# Side-chain requirements for a minibinder against fatty acid binding protein 9

A protein surface that mixes nonpolar side chains, polar groups and charges poses a problem of compensation: a binder gains by covering the nonpolar parts, but pays for each polar group that it strips of water and leaves without a partner. The site considered here, on fatty acid binding protein 9 from Amniota, is such a surface, assembled from helices, strands and loops.

Target sequence: MLDPFLGTWKLVSSENFDNYLKELGMSFAARNVGGLAKPTVTISAKGEMFTIKTNGQNTEISFKLGEEFDETTADNREVKSIITLENGTLVHVQKWQGKETTIKRKIVDGKMMVVCSMNNVVSTRIYEKI

Starting minibinder of 87 residues: SELMRLKRQLERTLDAFAAVLRHERDDRRFARKAQKLLRKFARLRRRIRALDEDPDFKRYLVNIIYQIEKIYEGRRREAREAALARQ

Computed backbone of the complex, before any changes:
Amino acid sequence: MLDPFLGTWKLVSSENFDNYLKELGMSFAARNVGGLAKPTVTISAKGEMFTIKTNGQNTEISFKLGEEFDETTADNREVKSIITLENGTLVHVQKWQGKETTIKRKIVDGKMMVVCSMNNVVSTRIYEKI
Amino acid sequence: SELMRLKRQLERTLDAFAAVLRHERDDRRFARKAQKLLRKFARLRRRIRALDEDPDFKRYLVNIIYQIEKIYEGRRREAREAALARQ
């Protein structure tokens, strides 16, 4: 059930995101932009189709749970993505060029905790509903 | 390539903008310095869009400029809200 995720969320804390972006291969200049951004994220649903829109990055993905889809990321990777719901956690796996990163979203005390991992690098970002 | 030359100019302009964000505490001085850089970003956007090259990479570079504009707008909005709260 994705109902707890639906709505518009504002970033309120971010830990280790620069190192995560560096692990993704982003340049110093691009990481400066990423580290300065305070995006809002809108998660919505229509039937089986879900949409995650990141307003500060002009990006939007639409997907069905469990079905692989093509995604061009804000940092210009062309990835194969799959998003599943696992024990209340929304799990997004991106794969490209033999590499993999995982973005996990879960609701903790009414806030959305977003954990991004690649290799041994982990970033945690907290969003509040607005 | 010309696109790579514009990418390097974009990166240098990004560094300058980040420096203004870090160092300018006064909102009016921030706005003046940042607006000069935003005009450079606007010129870069036009030049990037005019090239008949790699459309996905052009879109990526233009999206970086979009993100900078949103960061600027957010900083100015916060300054306005802070000023109103003091009234």

All structures and binding outcomes reported here were predictions drawn from modelled interfaces, and none was measured. A script chose the mutations, and each candidate was built from the running best and compared with it. Mutated positions always refer to the binder.

## 1. Position 56

The first candidate changed D to R at position 56, in helix 3. No contacts could be assigned to D56, because the starting design lacked a reliable placement on the target. The modelled interface improved, and the candidate became the running best. R56 formed a salt bridge with target E78, hydrogen-bonded to the backbone of target N76 and lay against both. Offering a positive charge to the glutamate, in place of a negative one, probably helped to settle the binder.

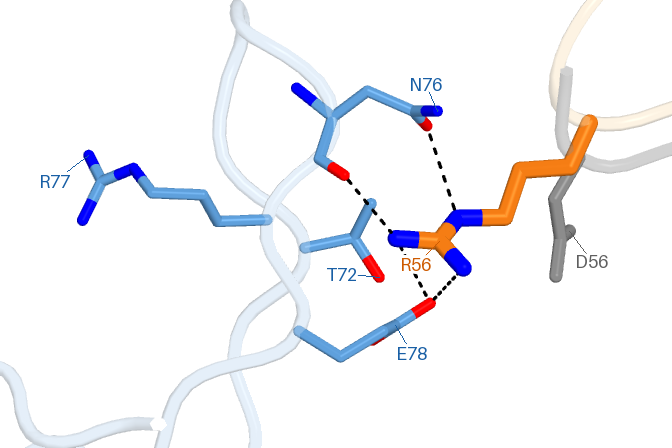
D to R at position 56, with the old side chain in gray, the new one in orange and target T72, N76, R77 and E78 in blue. Throughout, dashed lines are the polar contacts of just the one model drawn; the description keeps to bonds found in a majority of the models.

## 2. Position 15

In helix 1, D to N at position 15 replaced a residue that only grazed target F28 and N32. Predicted affinity was essentially unchanged, and the mutation was not kept. N15 made a hydrogen bond to target N32, which apparently added little in this setting.

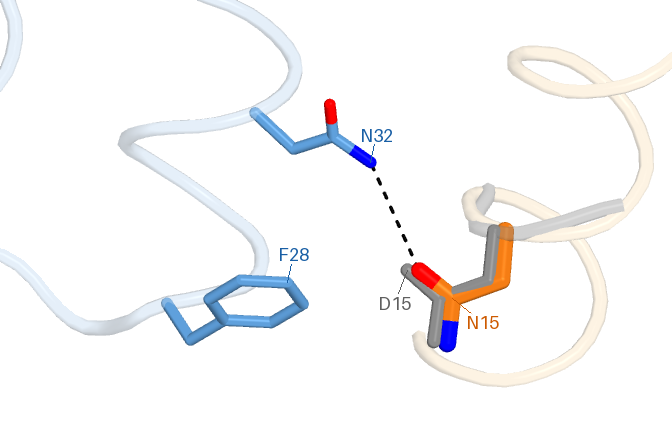
D to N at position 15, with target F28 and N32.

## 3. Position 21

The mutation L to K at position 21 altered a helix 1 residue that had rested against target L36. By the model, this candidate was far less likely to bind, and it was discarded. It could not be placed reliably, plausibly because a charged amine is costly to bury beside a leucine.

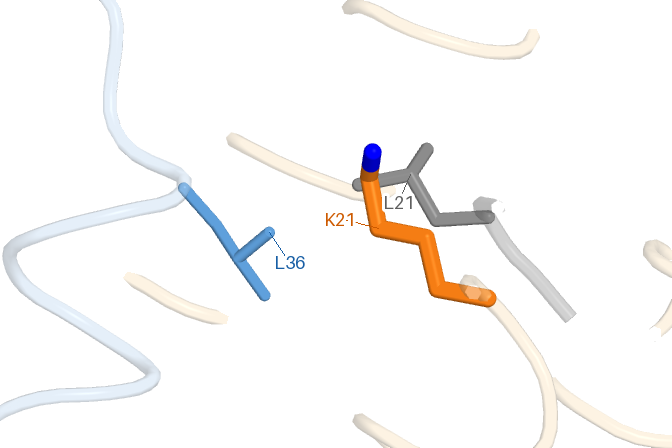
L to K at position 21, with target L36.

## 4. Positions 67 and 78

This candidate combined Q to R at position 67 with E to A at position 78, both in helix 3. Q67 had contacted target V33 and Q57, while the binder's E78 had formed a salt bridge with target K38. The pair was expected to reduce affinity and was dropped. No dependable binding geometry emerged. Alanine cannot form a salt bridge, and arginine may have suited the neighbouring valine poorly, but the two effects were not separated.

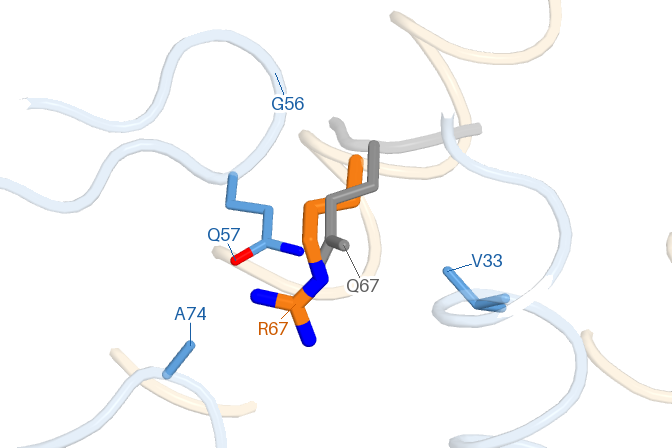
Q to R at position 67, with target V33, G56, Q57 and A74.

## 5. Positions 18 and 63

A to S at position 18 was paired with N to H at position 63. A18 had brushed target N32 and L36, and N63 had hydrogen-bonded to the backbone of target Q57. The candidate underperformed severely in silico and was set aside. Its position on the target was uncertain. Either a hydroxyl near the leucine or a ring unable to reproduce the amide's hydrogen bond could have been responsible.

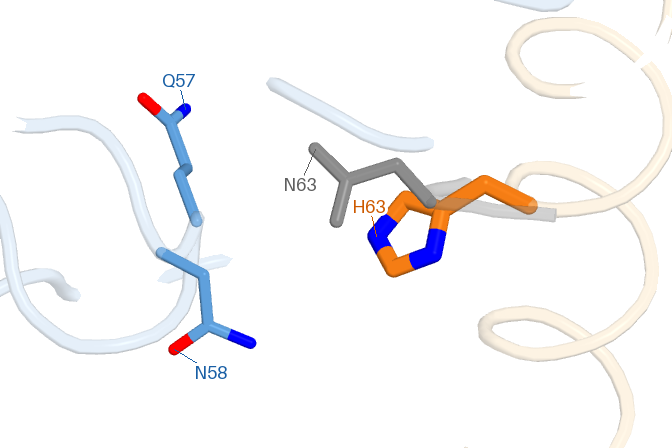
N to H at position 63, with target Q57 and N58.

## 6. Positions 14 and 57

L to I at position 14 was introduced with F to L at position 57. L14 had sat against target A29 and V33, whereas F57 had scarcely reached target N76. The result was expected to be a much stronger binder and became the running best. I14 and L57 kept their predecessors' contacts, and binder A18 now packed against target N32. The reshaped nonpolar side chains may have let helix 1 seat more closely, although the contacts hardly explained so large a gain and neither mutation was tested alone.

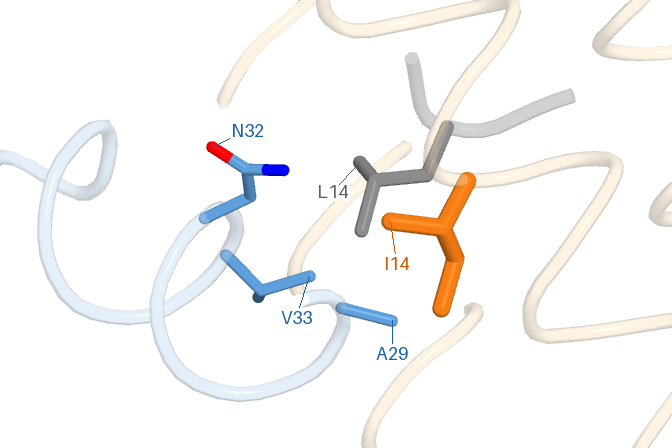
L to I at position 14, with target A29, N32 and V33.

## 7. Position 15

D to N at position 15 was tried again on the new running best, in which D15 lay against target F28. This time the mutation was expected to enhance affinity, and it was carried forward. N15 contacted target F28 and A29 and hydrogen-bonded to target N32. A neutral amide is easier to bury beside an aromatic ring than a carboxylate, an advantage that perhaps mattered only once this position sat closer to the target.

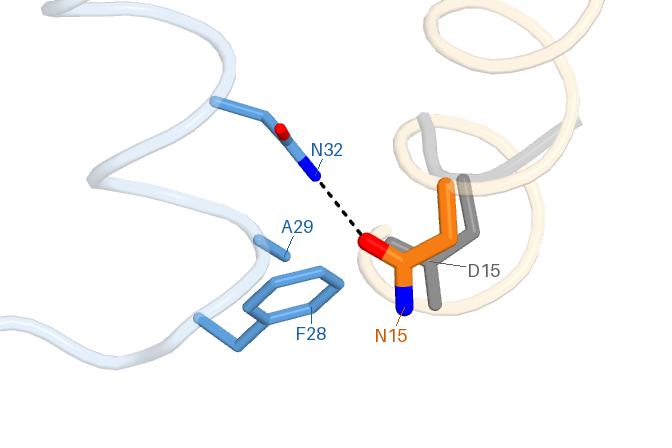
D to N at position 15, with target F28, A29 and N32.

## 8. Position 56

R to K at position 56 exchanged one basic residue for another. R56 had hydrogen-bonded to target N76, including its backbone, and had lain against target E78 in a salt bridge. The modelled interface held about level, so arginine stayed. K56 retained only the salt bridge, suggesting that charge pairing mattered more here than the hydrogen bonds.

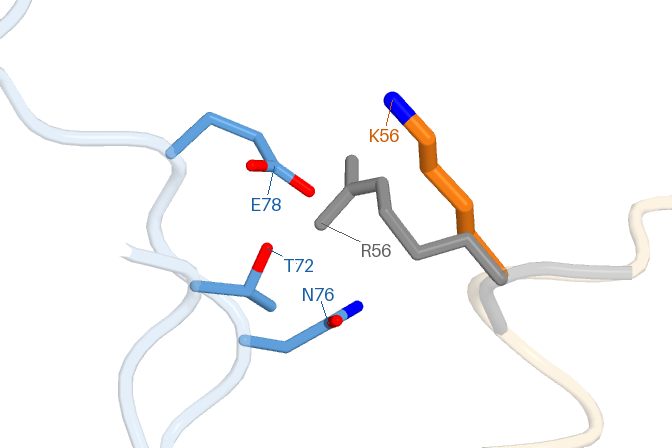
R to K at position 56, with target T72, N76 and E78.

## 9. Positions 56 and 60

R to N at position 56 accompanied Y to R at position 60. R56 had engaged target N76 and E78, and Y60, a helical turn away, had covered target D75 and N76. The model made binding far less likely, and both mutations were rejected. No trustworthy arrangement of the complex remained. An arginine at position 60 evidently could not make up for removing the original charge and the aromatic ring together.

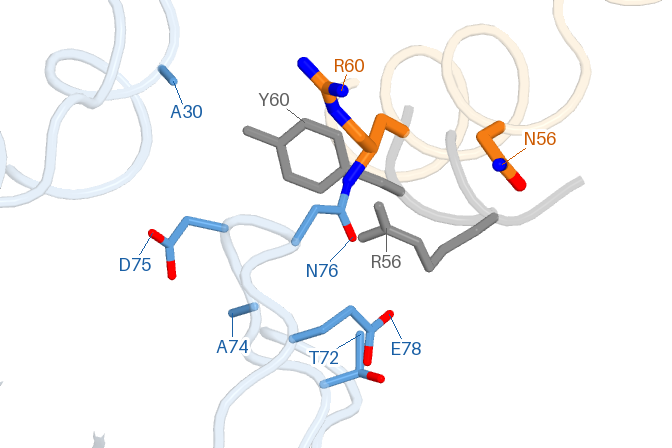
Y to R at position 60 and R to N at position 56, with target A30, T72, A74, D75, N76 and E78.

## 10. Position 66

Y to F at position 66 removed a hydroxyl from helix 3. Y66 had hydrogen-bonded to the backbone of target N55 and lain across target G56, Q57 and N58. The candidate performed comparably in silico, leaving the running best unchanged. F66 lacked the hydrogen bond but still met target Q57 and N58, so the ring probably supplied most of this residue's contribution.

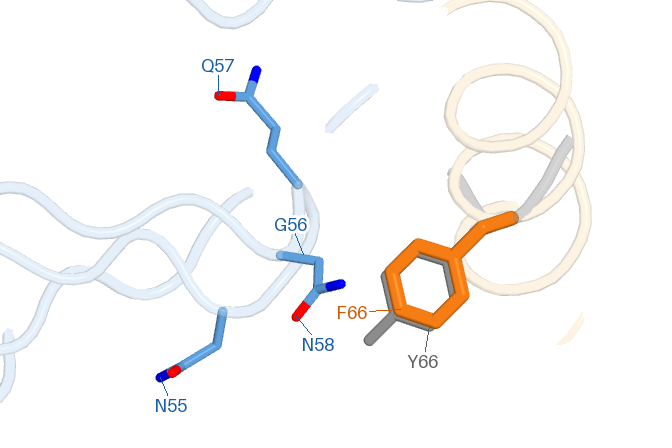
Y to F at position 66, with target N55, G56, Q57 and N58.

## 11. Positions 60 and 68

Here Y to V at position 60 was combined with I to W at position 68. Y60 had rested on target D75 and N76, and I68 on target V33. A far weaker binder was predicted, and neither mutation was retained. The model found no convincing placement. Valine may have been too short to replace the ring, or tryptophan too bulky for the space beside target V33, or both.

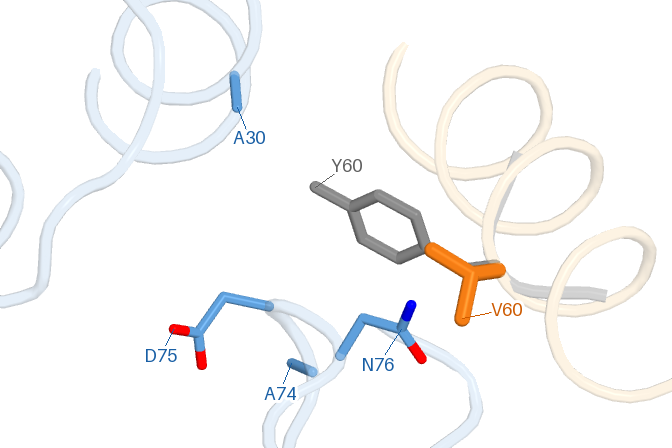
Y to V at position 60, with the variant laid onto the earlier design's pose beside target A30, A74, D75 and N76.

## 12. Positions 11 and 66

E to A at position 11 came with Y to I at position 66. E11 had touched target A29, while Y66 had spanned target G56, Q57 and N58 and bonded to the backbone of target N55. The modelled interface deteriorated sharply, and the running best stood. A11 and I66 made only glancing contact with target A29 and N58, respectively. Binder R56 also lost its hydrogen bonds to target N76, and binder N63 its bond to the target Q57 backbone. Reduced packing at one or both positions may have loosened the wider interface.

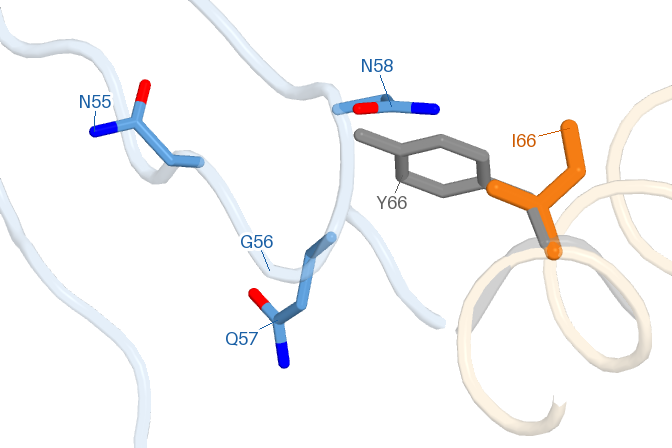
Y to I at position 66, with target N55, G56, Q57 and N58.

## 13. Positions 15 and 56

This candidate carried N to H at position 15 and R to P at position 56. N15 had contacted target F28 and A29 and bonded to target N32, and R56 had held target N76 and E78. Predicted affinity fell greatly, so the pair was abandoned. H15 kept only the contact with target F28, and P56 just reached target N76. The missing salt bridge and hydrogen bonds offered a likely explanation, as did proline's tendency to disrupt helices, but each mutation's share was unknown.

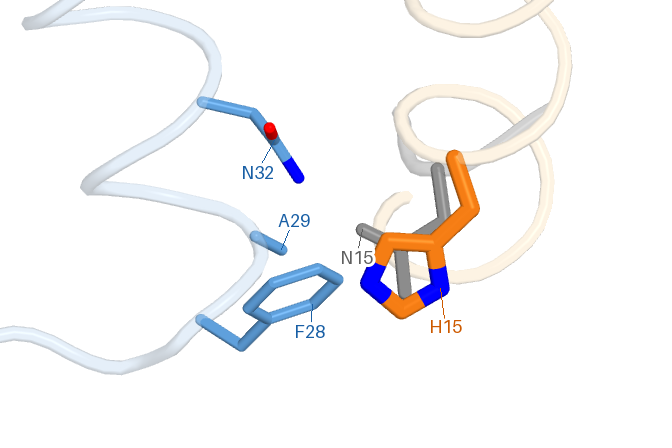
N to H at position 15, with target F28, A29 and N32.

## 14. Position 67

Q to N at position 67 shortened a side chain that had lain against target V33 and Q57. The candidate underperformed in silico, and glutamine was kept. N67 reached the same residues, but binder N63 lost its hydrogen bond to the backbone of target Q57. Glutamine's length may have maintained the spacing that this neighbouring bond required.

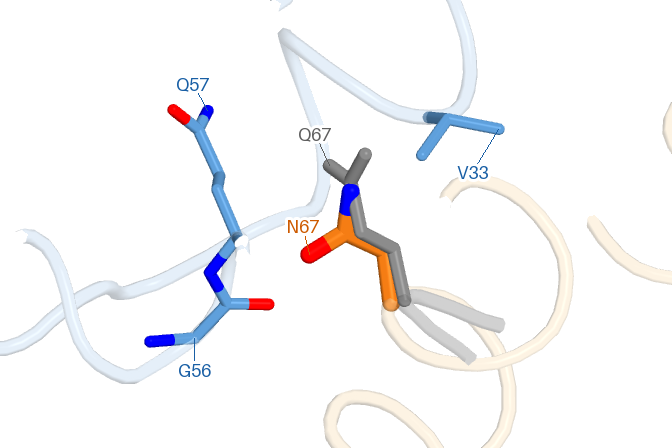
Q to N at position 67, with target V33, G56 and Q57.

## 15. Position 21

L to A at position 21 trimmed a side chain in contact with target L36. By the model, the candidate was more likely to bind, and it became the running best. A21 still met target L36, and binder F17 now packed against that residue too. The smaller side chain probably allowed a closer approach while keeping the patch nonpolar, as lysine had not.

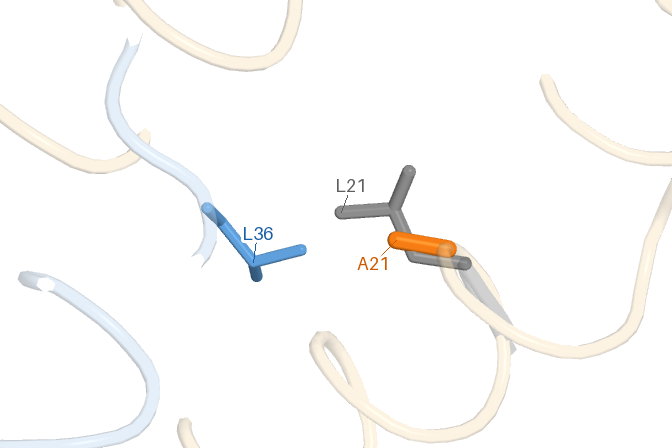
L to A at position 21, with target L36.

## 16. Position 70

K to Q at position 70 neutralised a helix 3 residue that had leaned on target G56. No appreciable change in affinity was expected, and lysine remained. Q70 made the same contact, which therefore seemed not to depend on charge.

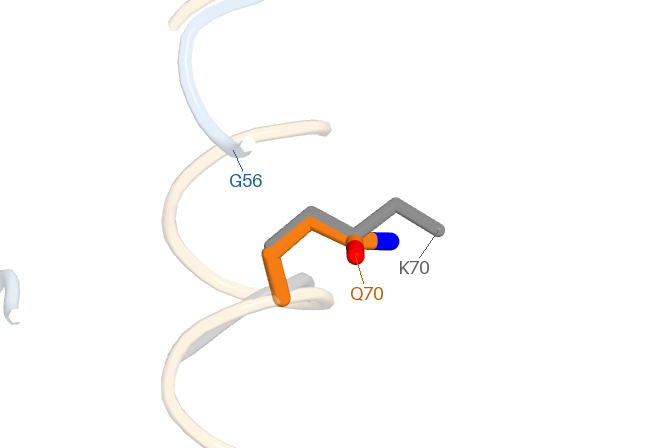
K to Q at position 70, with target G56.

## The resulting interface

The best design overall was candidate 15, which was expected to be a far stronger binder than the start and had a confidently modelled interface. It carried L to I at position 14, D to N at position 15, L to A at position 21, D to R at position 56 and F to L at position 57.

Final sequence: SELMRLKRQLERTINAFAAVARHERDDRRFARKAQKLLRKFARLRRRIRALDEDPRLKRYLVNIIYQIEKIYEGRRREAREAALARQ

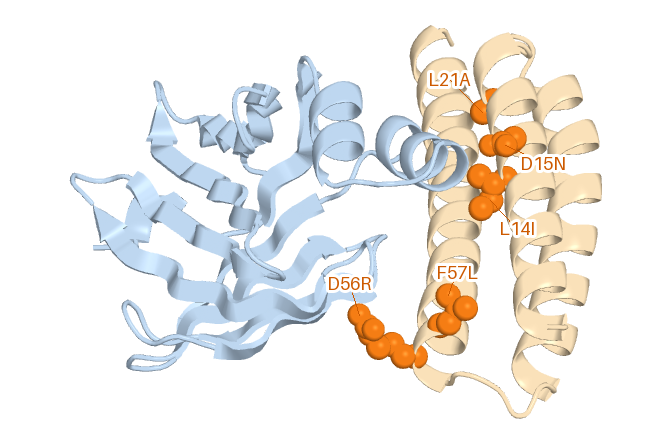
The whole final complex, with the target in pale blue, the binder in pale orange and the side chains that differ from the start as orange spheres.

Against the target's helical surface, the predictions favored closely fitting, uncharged side chains. Binder I14 met target A29 and V33, while F17 and a small residue at position 21 shared target L36. From helix 3, I68 covered target V33, and I71 covered target L36 and A37. In this setting, a neutral amide at position 15 suited target F28 and N32.

Along the polar surface, the predictions favored a positive residue, arginine or lysine, at position 56 opposite target E78, an aromatic ring at position 66, and glutamine over asparagine at position 67. They also supported keeping binder Y60 against target D75 and N76, binder N63 at the target Q57 backbone and binder E78 opposite target K38, although these were changed only in paired mutations. The hydroxyl at position 66 and the charge at position 70 appeared dispensable. The choices to avoid, by the model, were lysine at position 21, aspartate at position 56 and, less certainly, proline at position 56, tryptophan at position 68 and removal of the ring at position 60 or 66.